Biochemist: The target is the PRELI/MSF1 domain-containing protein from Exophiala.

Target sequence: MKIFSSSYTFDYSWEEVTTNNWRKYCPWNDKASHVLAVDTLSRHIDADTGILRTERLITCRQNAPQWILTILGGETTSHVYEVSYVDPAAKKVTMCSTNMTWSNLLECRETVVYQPCSGAEKSKTEFKQEARIVAMCGGWQRIRTKIEEASVERFRENAARGREGFEMVLEMSRRLFAEEKEKLQTTGRPLAV

Starting minibinder: MTRVQRLAERFHEETGATAMEIALYLMDKLERDGDDDDIAELIEILFSIALAPFRGFPSKKNN

The predicted pose of the binder on its target:
């Protein structure tokens, strides 16, 4: 098993980050073009805690070599199972994801947490990410360690690009809100509630 | 054609193996006698399929 960890600070409020998190998979976000479908499997609010639990199935395009796709007989998609927890009382969003496709060969379990920064930066949002990567190779340590190390490095590179894409979504949302507010002020109409 | 590709195609032709069975075969074979290039190709296959959902956003300028 190999572990990737990172943290980042978004210069956006927790409310901005959490309300826009659903937009990261939208069709107009060309930074998520590998995502083909997002299906909500369940959604439930815990009556005691107020925590919103959402299960989703995310379908993605594979980028495998053509000769592999030919052997596979045309199956070109992979799936991730995601569970998210939105805790409005604690101002905390937790997202747990695991690959379903070939998870018996190579498994990645990702946890992402969004919460307000502490102290002087409490108007910003802290992002924490951890990924646990396990190659399921029998008793052979040589290729397992190499697979896990290379997969952590590829995950690190991909995580940085994913964060950049989400930051573009946040910037676009802030611009659109500012433009809509300006229109309503120039027409004398208040913003919608 | 790479050694990994030849091994995979031959195994598939001879046995009718599924993609997962081919991946298991390659893992076993390359543990015994795979060089760094063979293992790097196996890693690319595994990542492309198993971890496809975790890839970052594509960039046309980056390789």
């Amino acid at each position: 098993m190999k572990i990737f960890s990172s943290s980042y600070t978004f210069d956006y409020s927790w409310e901005e980050v959490t309300t826009n998190n659903w937009r990261k998979y939208c069709p107009w976000n060309d930074k998520a073009s590998h995502v083909l479908a997002v299906d909500t499997l369940s959604r439930h609010i815990d009556a005691d805690t107020g925590i919103l639990r959402t299960e989703r199935l995310i379908t993605c395009r594979q980028n495998a070599p053509q000769w592999i796709l030919t052997i596979l007989g045309g199956e070109t998609t992979s799936h991730v199972y995601e569970v998210s927890y939105v805790d409005p009382a604690a101002k905390k969003v937790t997202m747990c994801s695991t690959n379903m496709t070939w998870s018996n060969l190579l498994e990645c379990r990702e946890t992402v947490v969004y919460q307000p920064c502490s102290g002087a930066e409490k108007s910003k949002t802290e992002f924490k990410q951890e990924a646990r990567i396990v190659a399921m190779c029998g008793g052979w340590q040589r290729i397992r360690t190499k697979i896990e190390e290379a997969s952590v490095e590829r995950f690190r590179e991909n995580a940085a690009r994913g964060r950049e894409g989400f930051e573009m979504v946040l910037e676009m949302s802030r611009r659109l809100f500012a433009e809509e507010k300006e229109k309503l002020q120039t027409t004398g109409r208040p913003l919608a509630v | 054609m790479t050694r990994v590709q030849r091994l995979a195609e031959r195994f598939h032709e001879e046995t009718g193996a599924t993609a997962m069975e081919i991946a298991l075969y390659l893992m076993d074979k390359l543990e015994r006698d795979g060089d760094d290039d063979d293992i790097a190709e196996l890693i690319e296959i595994l990542f492309s399929i198993a971890l496809a959902p975790f890839r970052g956003f594509p960039s046309k300028k980056n390789n």

Structural biologist: Every structure and binding effect here is computed, not measured.

Biochemist: What does p.Phe54Met + p.Gly56Ala do in the binder's tail loop?

Structural biologist: It is predicted to bind better and becomes the current lead. Flexible Met54 keeps most of the ring's contacts, including target Val80 and Cys108, while Ala56's methyl takes over packing against target Phe155. The binder shifts, and neither replacement can be credited alone.

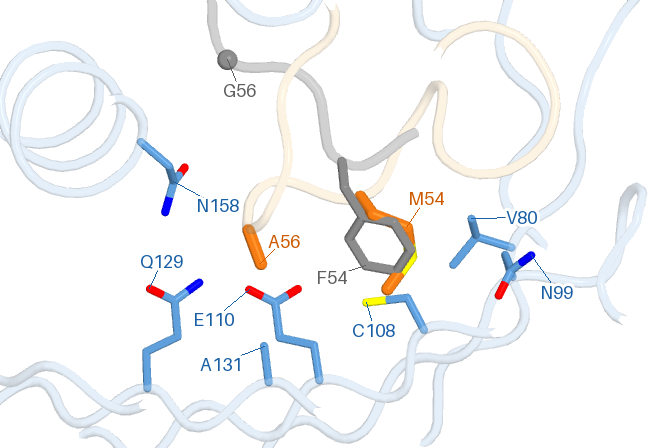
p.Phe54Met + p.Gly56Ala, old side chains gray and new orange, with target Val80, Asn99 and Cys108 in blue. These views use one predicted model apiece and draw its polar contacts as dashes; some don't hold up in repeat predictions, and the text doesn't count them.

Biochemist: And p.Arg55Asp + p.Lys60Arg, also in the tail?

Structural biologist: Predicted binding is about unchanged, so the lead stays. Removing Arg55's positive charge near target Lys24 may offset losing Lys60's salt bridge to target Glu157.

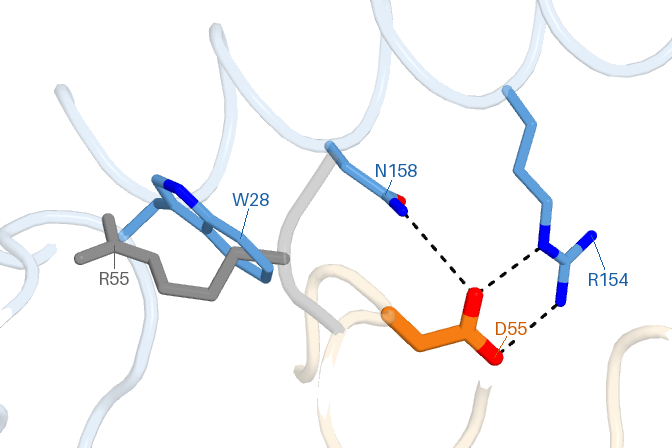
p.Arg55Asp with target Trp28, Arg154 and Asn158, the old binder overlaid on the new pose.

Biochemist: What about p.Ala19Tyr + p.Leu46Lys, in helices 2 and 3?

Structural biologist: This variant is predicted to bind far worse, with no reliable placement. Ala19 and Leu46 originally touch target Leu72 and Trp102, hydrophobic surfaces that may reject the added bulk or charge.

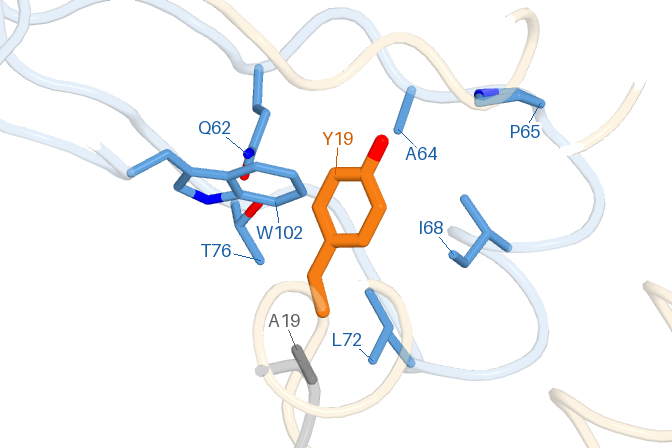
p.Ala19Tyr with target Ile68, Leu72 and Trp102.

Biochemist: And p.Val4Lys + p.Ile49Arg + p.Lys60Arg?

Structural biologist: It is predicted to bind far worse, and its position is uncertain. In the lead, helix 3's Ile49 rests against target Gln62 and Trp102, where a long, charged arginine plausibly fits poorly. The other replacements may contribute.

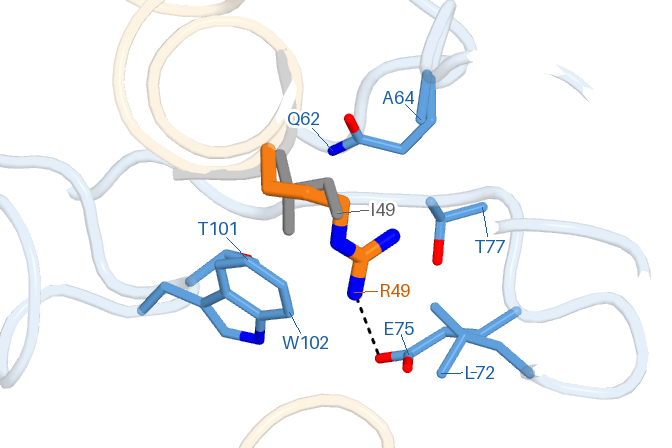
p.Ile49Arg with target Gln62, Leu72 and Trp102.

Biochemist: How does p.Ile22Val + p.Leu46Phe fare?

Structural biologist: The pair is predicted to bind worse. Helix 2's position 22 grazes target Ile71 either way. Phe46 reaches beyond target Trp102 to Leu105, Leu106 and Ile147, but the tail loses contacts, so accommodating the ring may carry a cost elsewhere.

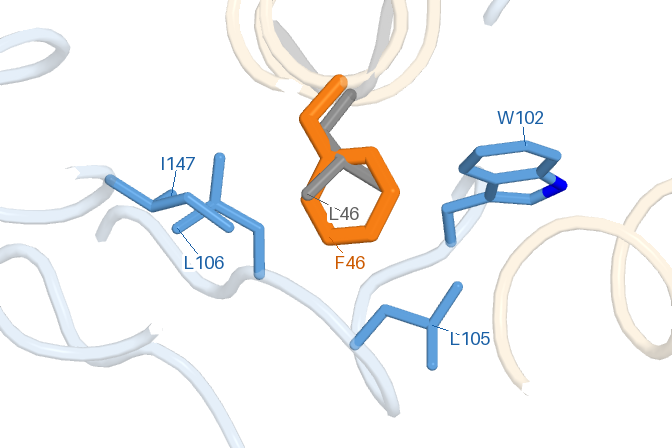
p.Leu46Phe with target Trp102, Leu105, Leu106 and Ile147.

Biochemist: What of p.Ser48Thr + p.Ile49Asp, in helix 3?

Structural biologist: That is predicted to bind far worse. The binder moves, and position 48 trades its hydrogen bond to target Asn63's backbone for one to target Arg154. Asp49 loses target Trp102 and the backbone bond to target Ser78, suggesting that charge suits this site badly.

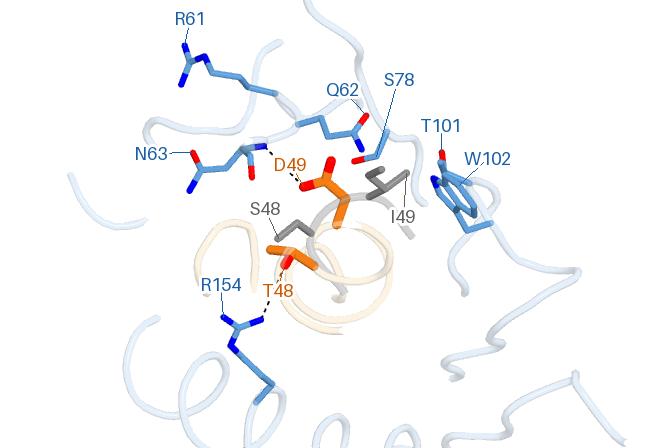
p.Ser48Thr + p.Ile49Asp with target Gln62, Ser78 and Arg154.

Biochemist: And p.Gln5Phe + p.Glu41Leu + p.Phe57Val?

Structural biologist: This combination is predicted to bind far worse. Helix 1's position 5 still meets target Trp67, and position 41 hardly participates. The tail's Phe57 lies among target Phe4, Ile133 and Phe155, whereas Val57 ends up by target Gly162 and Phe166 as the binder shifts. Valine may be too small for the original pocket.

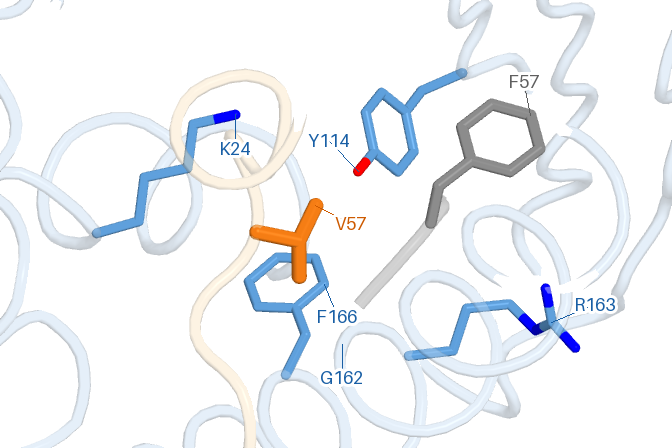
p.Phe57Val with target Gly162 and Phe166, the old binder overlaid on the new pose.

Biochemist: What happens with p.Phe47Trp + p.Ala50Leu + p.Ser59Asp?

Structural biologist: The variant is predicted to bind far worse. In helix 3, Trp47 loses target Leu106 and Ile147, while Leu50 loses the backbone hydrogen bond to target Asn99. Extra bulk may displace the helix. Position 59 has little contact either way.

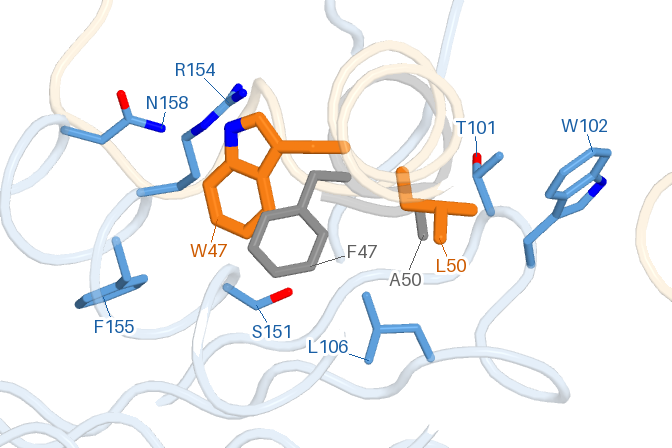
p.Phe47Trp + p.Ala50Leu with target Trp102, Leu106 and Arg154.

Biochemist: And p.Gln5Tyr + p.Leu46Ile?

Structural biologist: It is predicted to bind about as well, and is not kept. Tyr5 retains target Trp67, while position 46 moves from target Trp102 to Leu106. A similarly sized aliphatic side chain seems tolerated there.

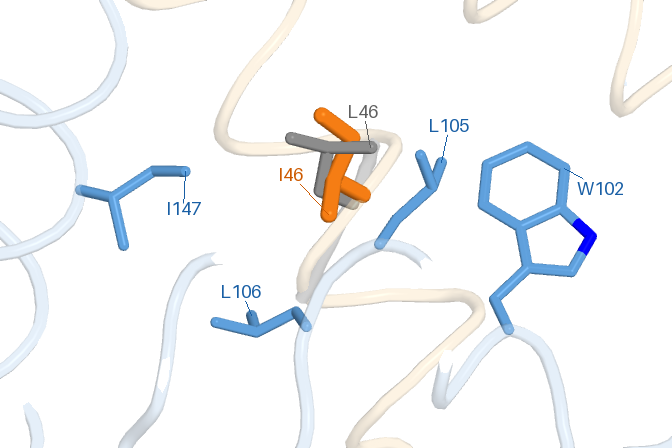
p.Leu46Ile with target Trp102 and Leu106.

Biochemist: How about p.Ala19Asp + p.Phe47Leu?

Structural biologist: This one is predicted to bind worse. Asp19 brings charge against target Leu72 and Trp102, and the smaller Leu47 no longer reaches target Leu106 or Ile147. Either could weaken hydrophobic packing.

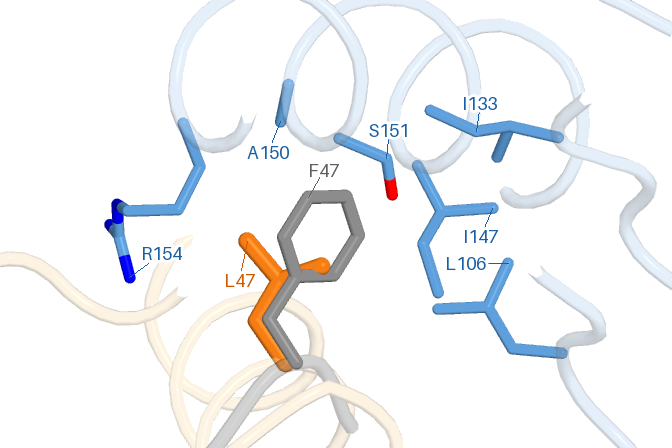
p.Phe47Leu with target Leu106, Ile147 and Arg154.

Biochemist: And p.Glu44Met + p.Leu51Ile + p.Ala56Leu?

Structural biologist: It is predicted to bind worse. In helix 3, neutral Met44 forfeits the salt bridge to target Arg154, and Ile51 loses target Asn99. Leu56 leaves target Phe155, perhaps being too large for alanine's spot.

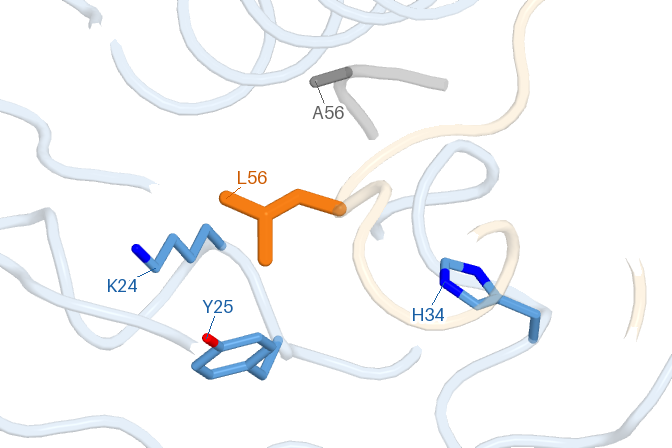
p.Ala56Leu with target Lys24 and Tyr25, the old binder overlaid on the new pose.

Biochemist: What does p.Gly34Gln + p.Leu51Ser + p.Pro58Ser do?

Structural biologist: It is predicted to bind far worse, without a dependable arrangement. In the lead, Leu51 contacts target Leu106 and Cys108, which small, polar serine probably covers poorly. Loop residues Gly34 and Pro58 make backbone hydrogen bonds to target Arg142 and Arg154, so altered loop shapes could also matter.

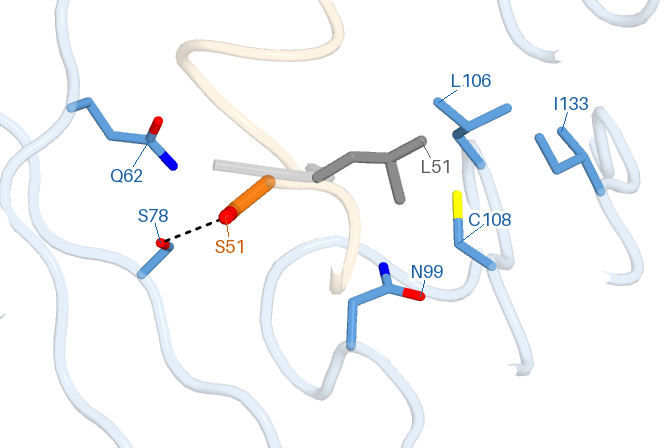
p.Leu51Ser with target Asn99, Leu106 and Cys108.

Biochemist: And p.Ile43Val + p.Ile49Val + p.Pro53Gly?

Structural biologist: This variant is predicted to bind better and becomes the current lead. Both helix 3 valines keep their target partners: Lys146 and Ile147 for position 43, and Gln62, Ser78 and Trp102 for position 49. Gly53 only brushes target Cys60 and Val80, where proline packs. Glycine might let the tail relax, but the contacts don't explain the gain.

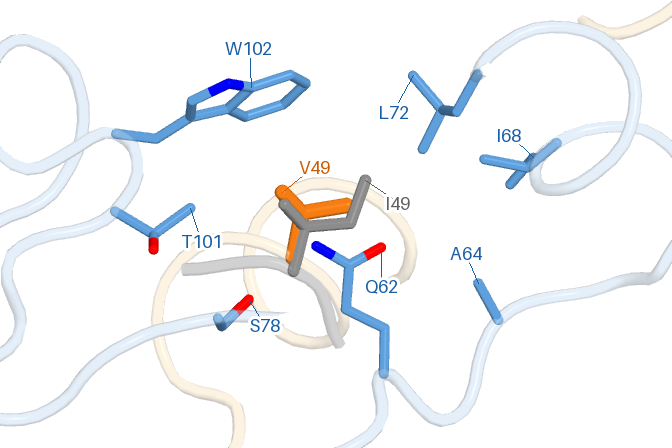
p.Ile49Val with target Gln62, Ser78 and Trp102.

Biochemist: On that lead, what about p.Glu44Lys + p.Leu51Gln + p.Arg55Met?

Structural biologist: It is predicted to bind worse. Reversing position 44's charge removes the bridge to target Arg154, and polar Gln51 leaves target Leu106. New hydrogen bonds from Gln51 and Met55's backbone, to target Arg154 and Glu110 respectively, apparently don't compensate.

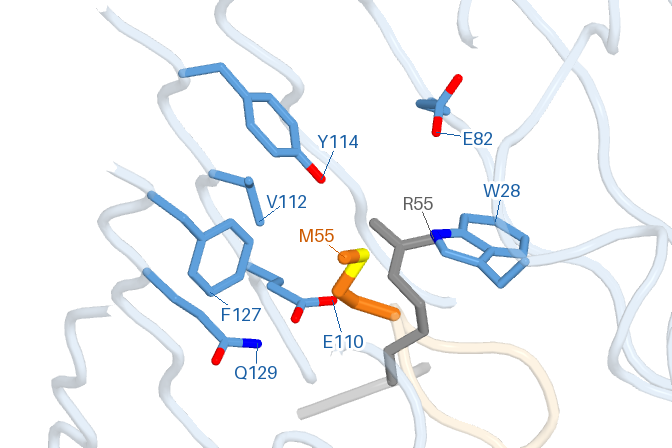
p.Arg55Met with target Trp28, Glu110 and Gln129.

Biochemist: And p.Met27Ala + p.Val49Ile?

Structural biologist: Predicted binding stays similar, and the lead stands. Helix 2's shortened position 27 loses target Leu105 and Ile143 but keeps Trp140. Ile49 reproduces valine's contacts, suggesting that either fits.

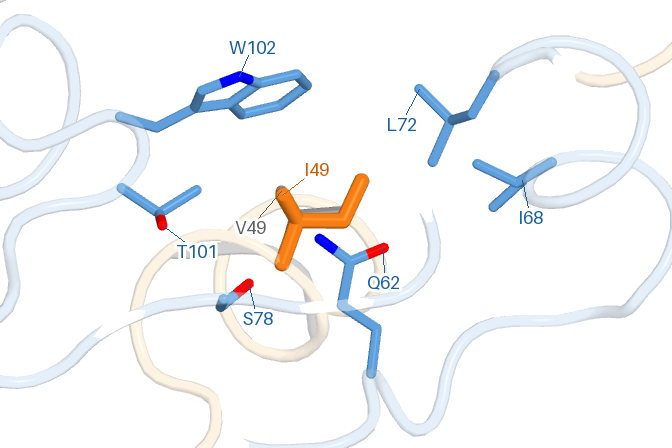
p.Val49Ile with target Gln62, Ser78 and Trp102.

Biochemist: How does p.Val43Phe + p.Val49Thr + p.Ala50Leu fare?

Structural biologist: The trio is predicted to bind far worse. Phe43 extends to target Ser151 and Arg154, but the binder shifts, and positions 49 and 50 lose their backbone bonds to target Ser78 and Asn99. Added bulk or threonine's polarity may unseat helix 3.

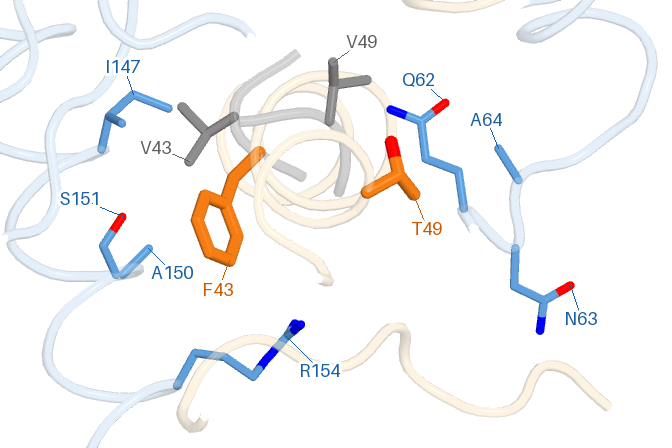
p.Val43Phe + p.Val49Thr with target Gln62, Ile147 and Arg154.

Biochemist: And p.Glu31Trp + p.Glu44Gln + p.Arg55Gln?

Structural biologist: That is predicted to bind far worse. Helix 2's Glu31 hydrogen-bonds to the backbone of target Gln141, Arg142 and Ile143, a network tryptophan cannot reproduce. Gln44 loses the bridge to target Arg154, and the binder moves. These losses probably outweigh any relief from removing Arg55's charge near target Lys24.

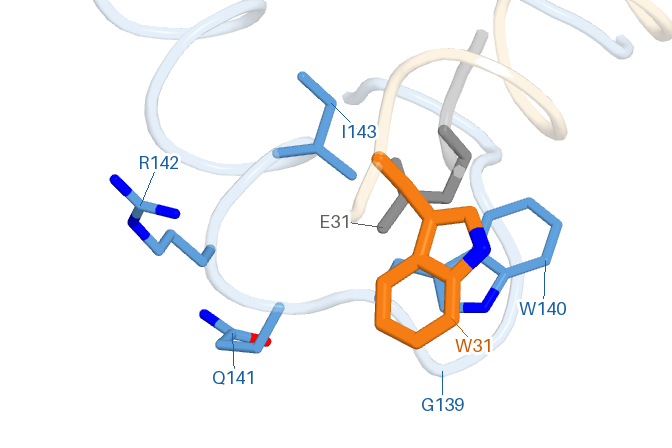
p.Glu31Trp with target Trp140, Gln141, Arg142 and Ile143.

Biochemist: What about p.Met20Ala + p.Glu41Val + p.Val43Ile?

Structural biologist: It is predicted to bind worse. Helix 2's Ala20 keeps target Trp102 but loses Asn104 and Leu105. Positions 41 and 43 retain their contacts, so losing methionine's reach is a plausible, unproven cause.

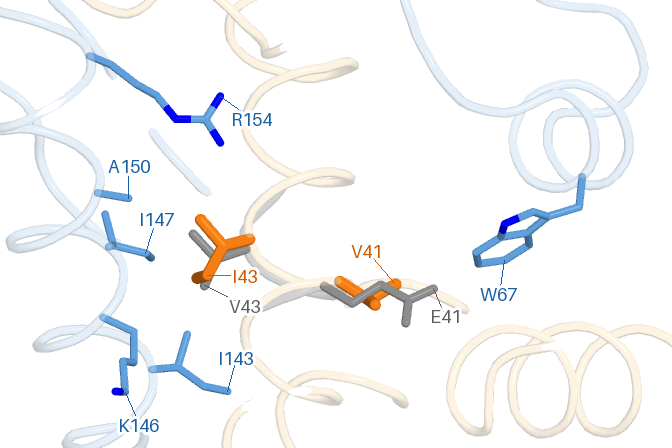
p.Glu41Val + p.Val43Ile with target Trp67, Lys146 and Ile147.

Biochemist: Which design comes out best overall?

Structural biologist: The one carrying p.Ile43Val + p.Ile49Val + p.Pro53Gly + p.Phe54Met + p.Gly56Ala. It is predicted to bind far better than the start, with a confidently modelled interface.

Final sequence: MTRVQRLAERFHEETGATAMEIALYLMDKLERDGDDDDIAELVEILFSVALAGMRAFPSKKNN

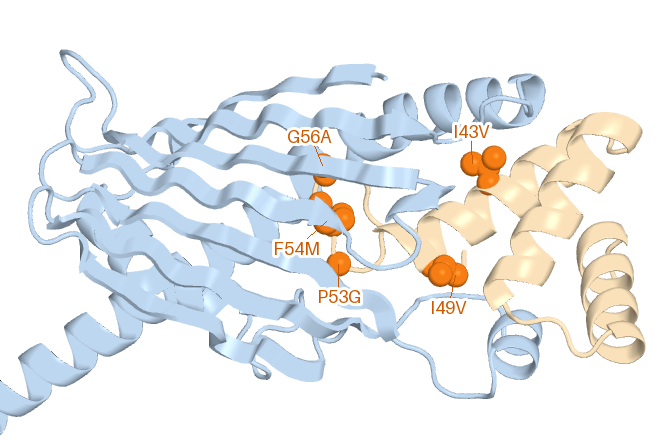
The final complex, target pale blue and binder pale orange, with side chains that differ from the start as orange spheres.

Biochemist: So what does this target want from a binder?

Structural biologist: The predictions favor a closely fitted, largely hydrophobic helix 3: leucine or isoleucine at 46, phenylalanine at 47, valine or isoleucine at 49, alanine at 50 and leucine at 51. In the binder's tail, they favor Met54 paired with small Ala56, flexibility at 53 alongside the two valines, and aromatic Phe57. Binder Glu31 and Glu44 supply polar anchors to the target's backbone around Arg142 and to its Arg154, while binder Met20 reaches target Leu105.

They disfavor charge at binder positions 19, 46 or 49, polar residues at 49 or 51, extra bulk at 47, 50 or 56, and losing either anchoring glutamate. Because the replacements come in groups, each single-position preference remains an inference.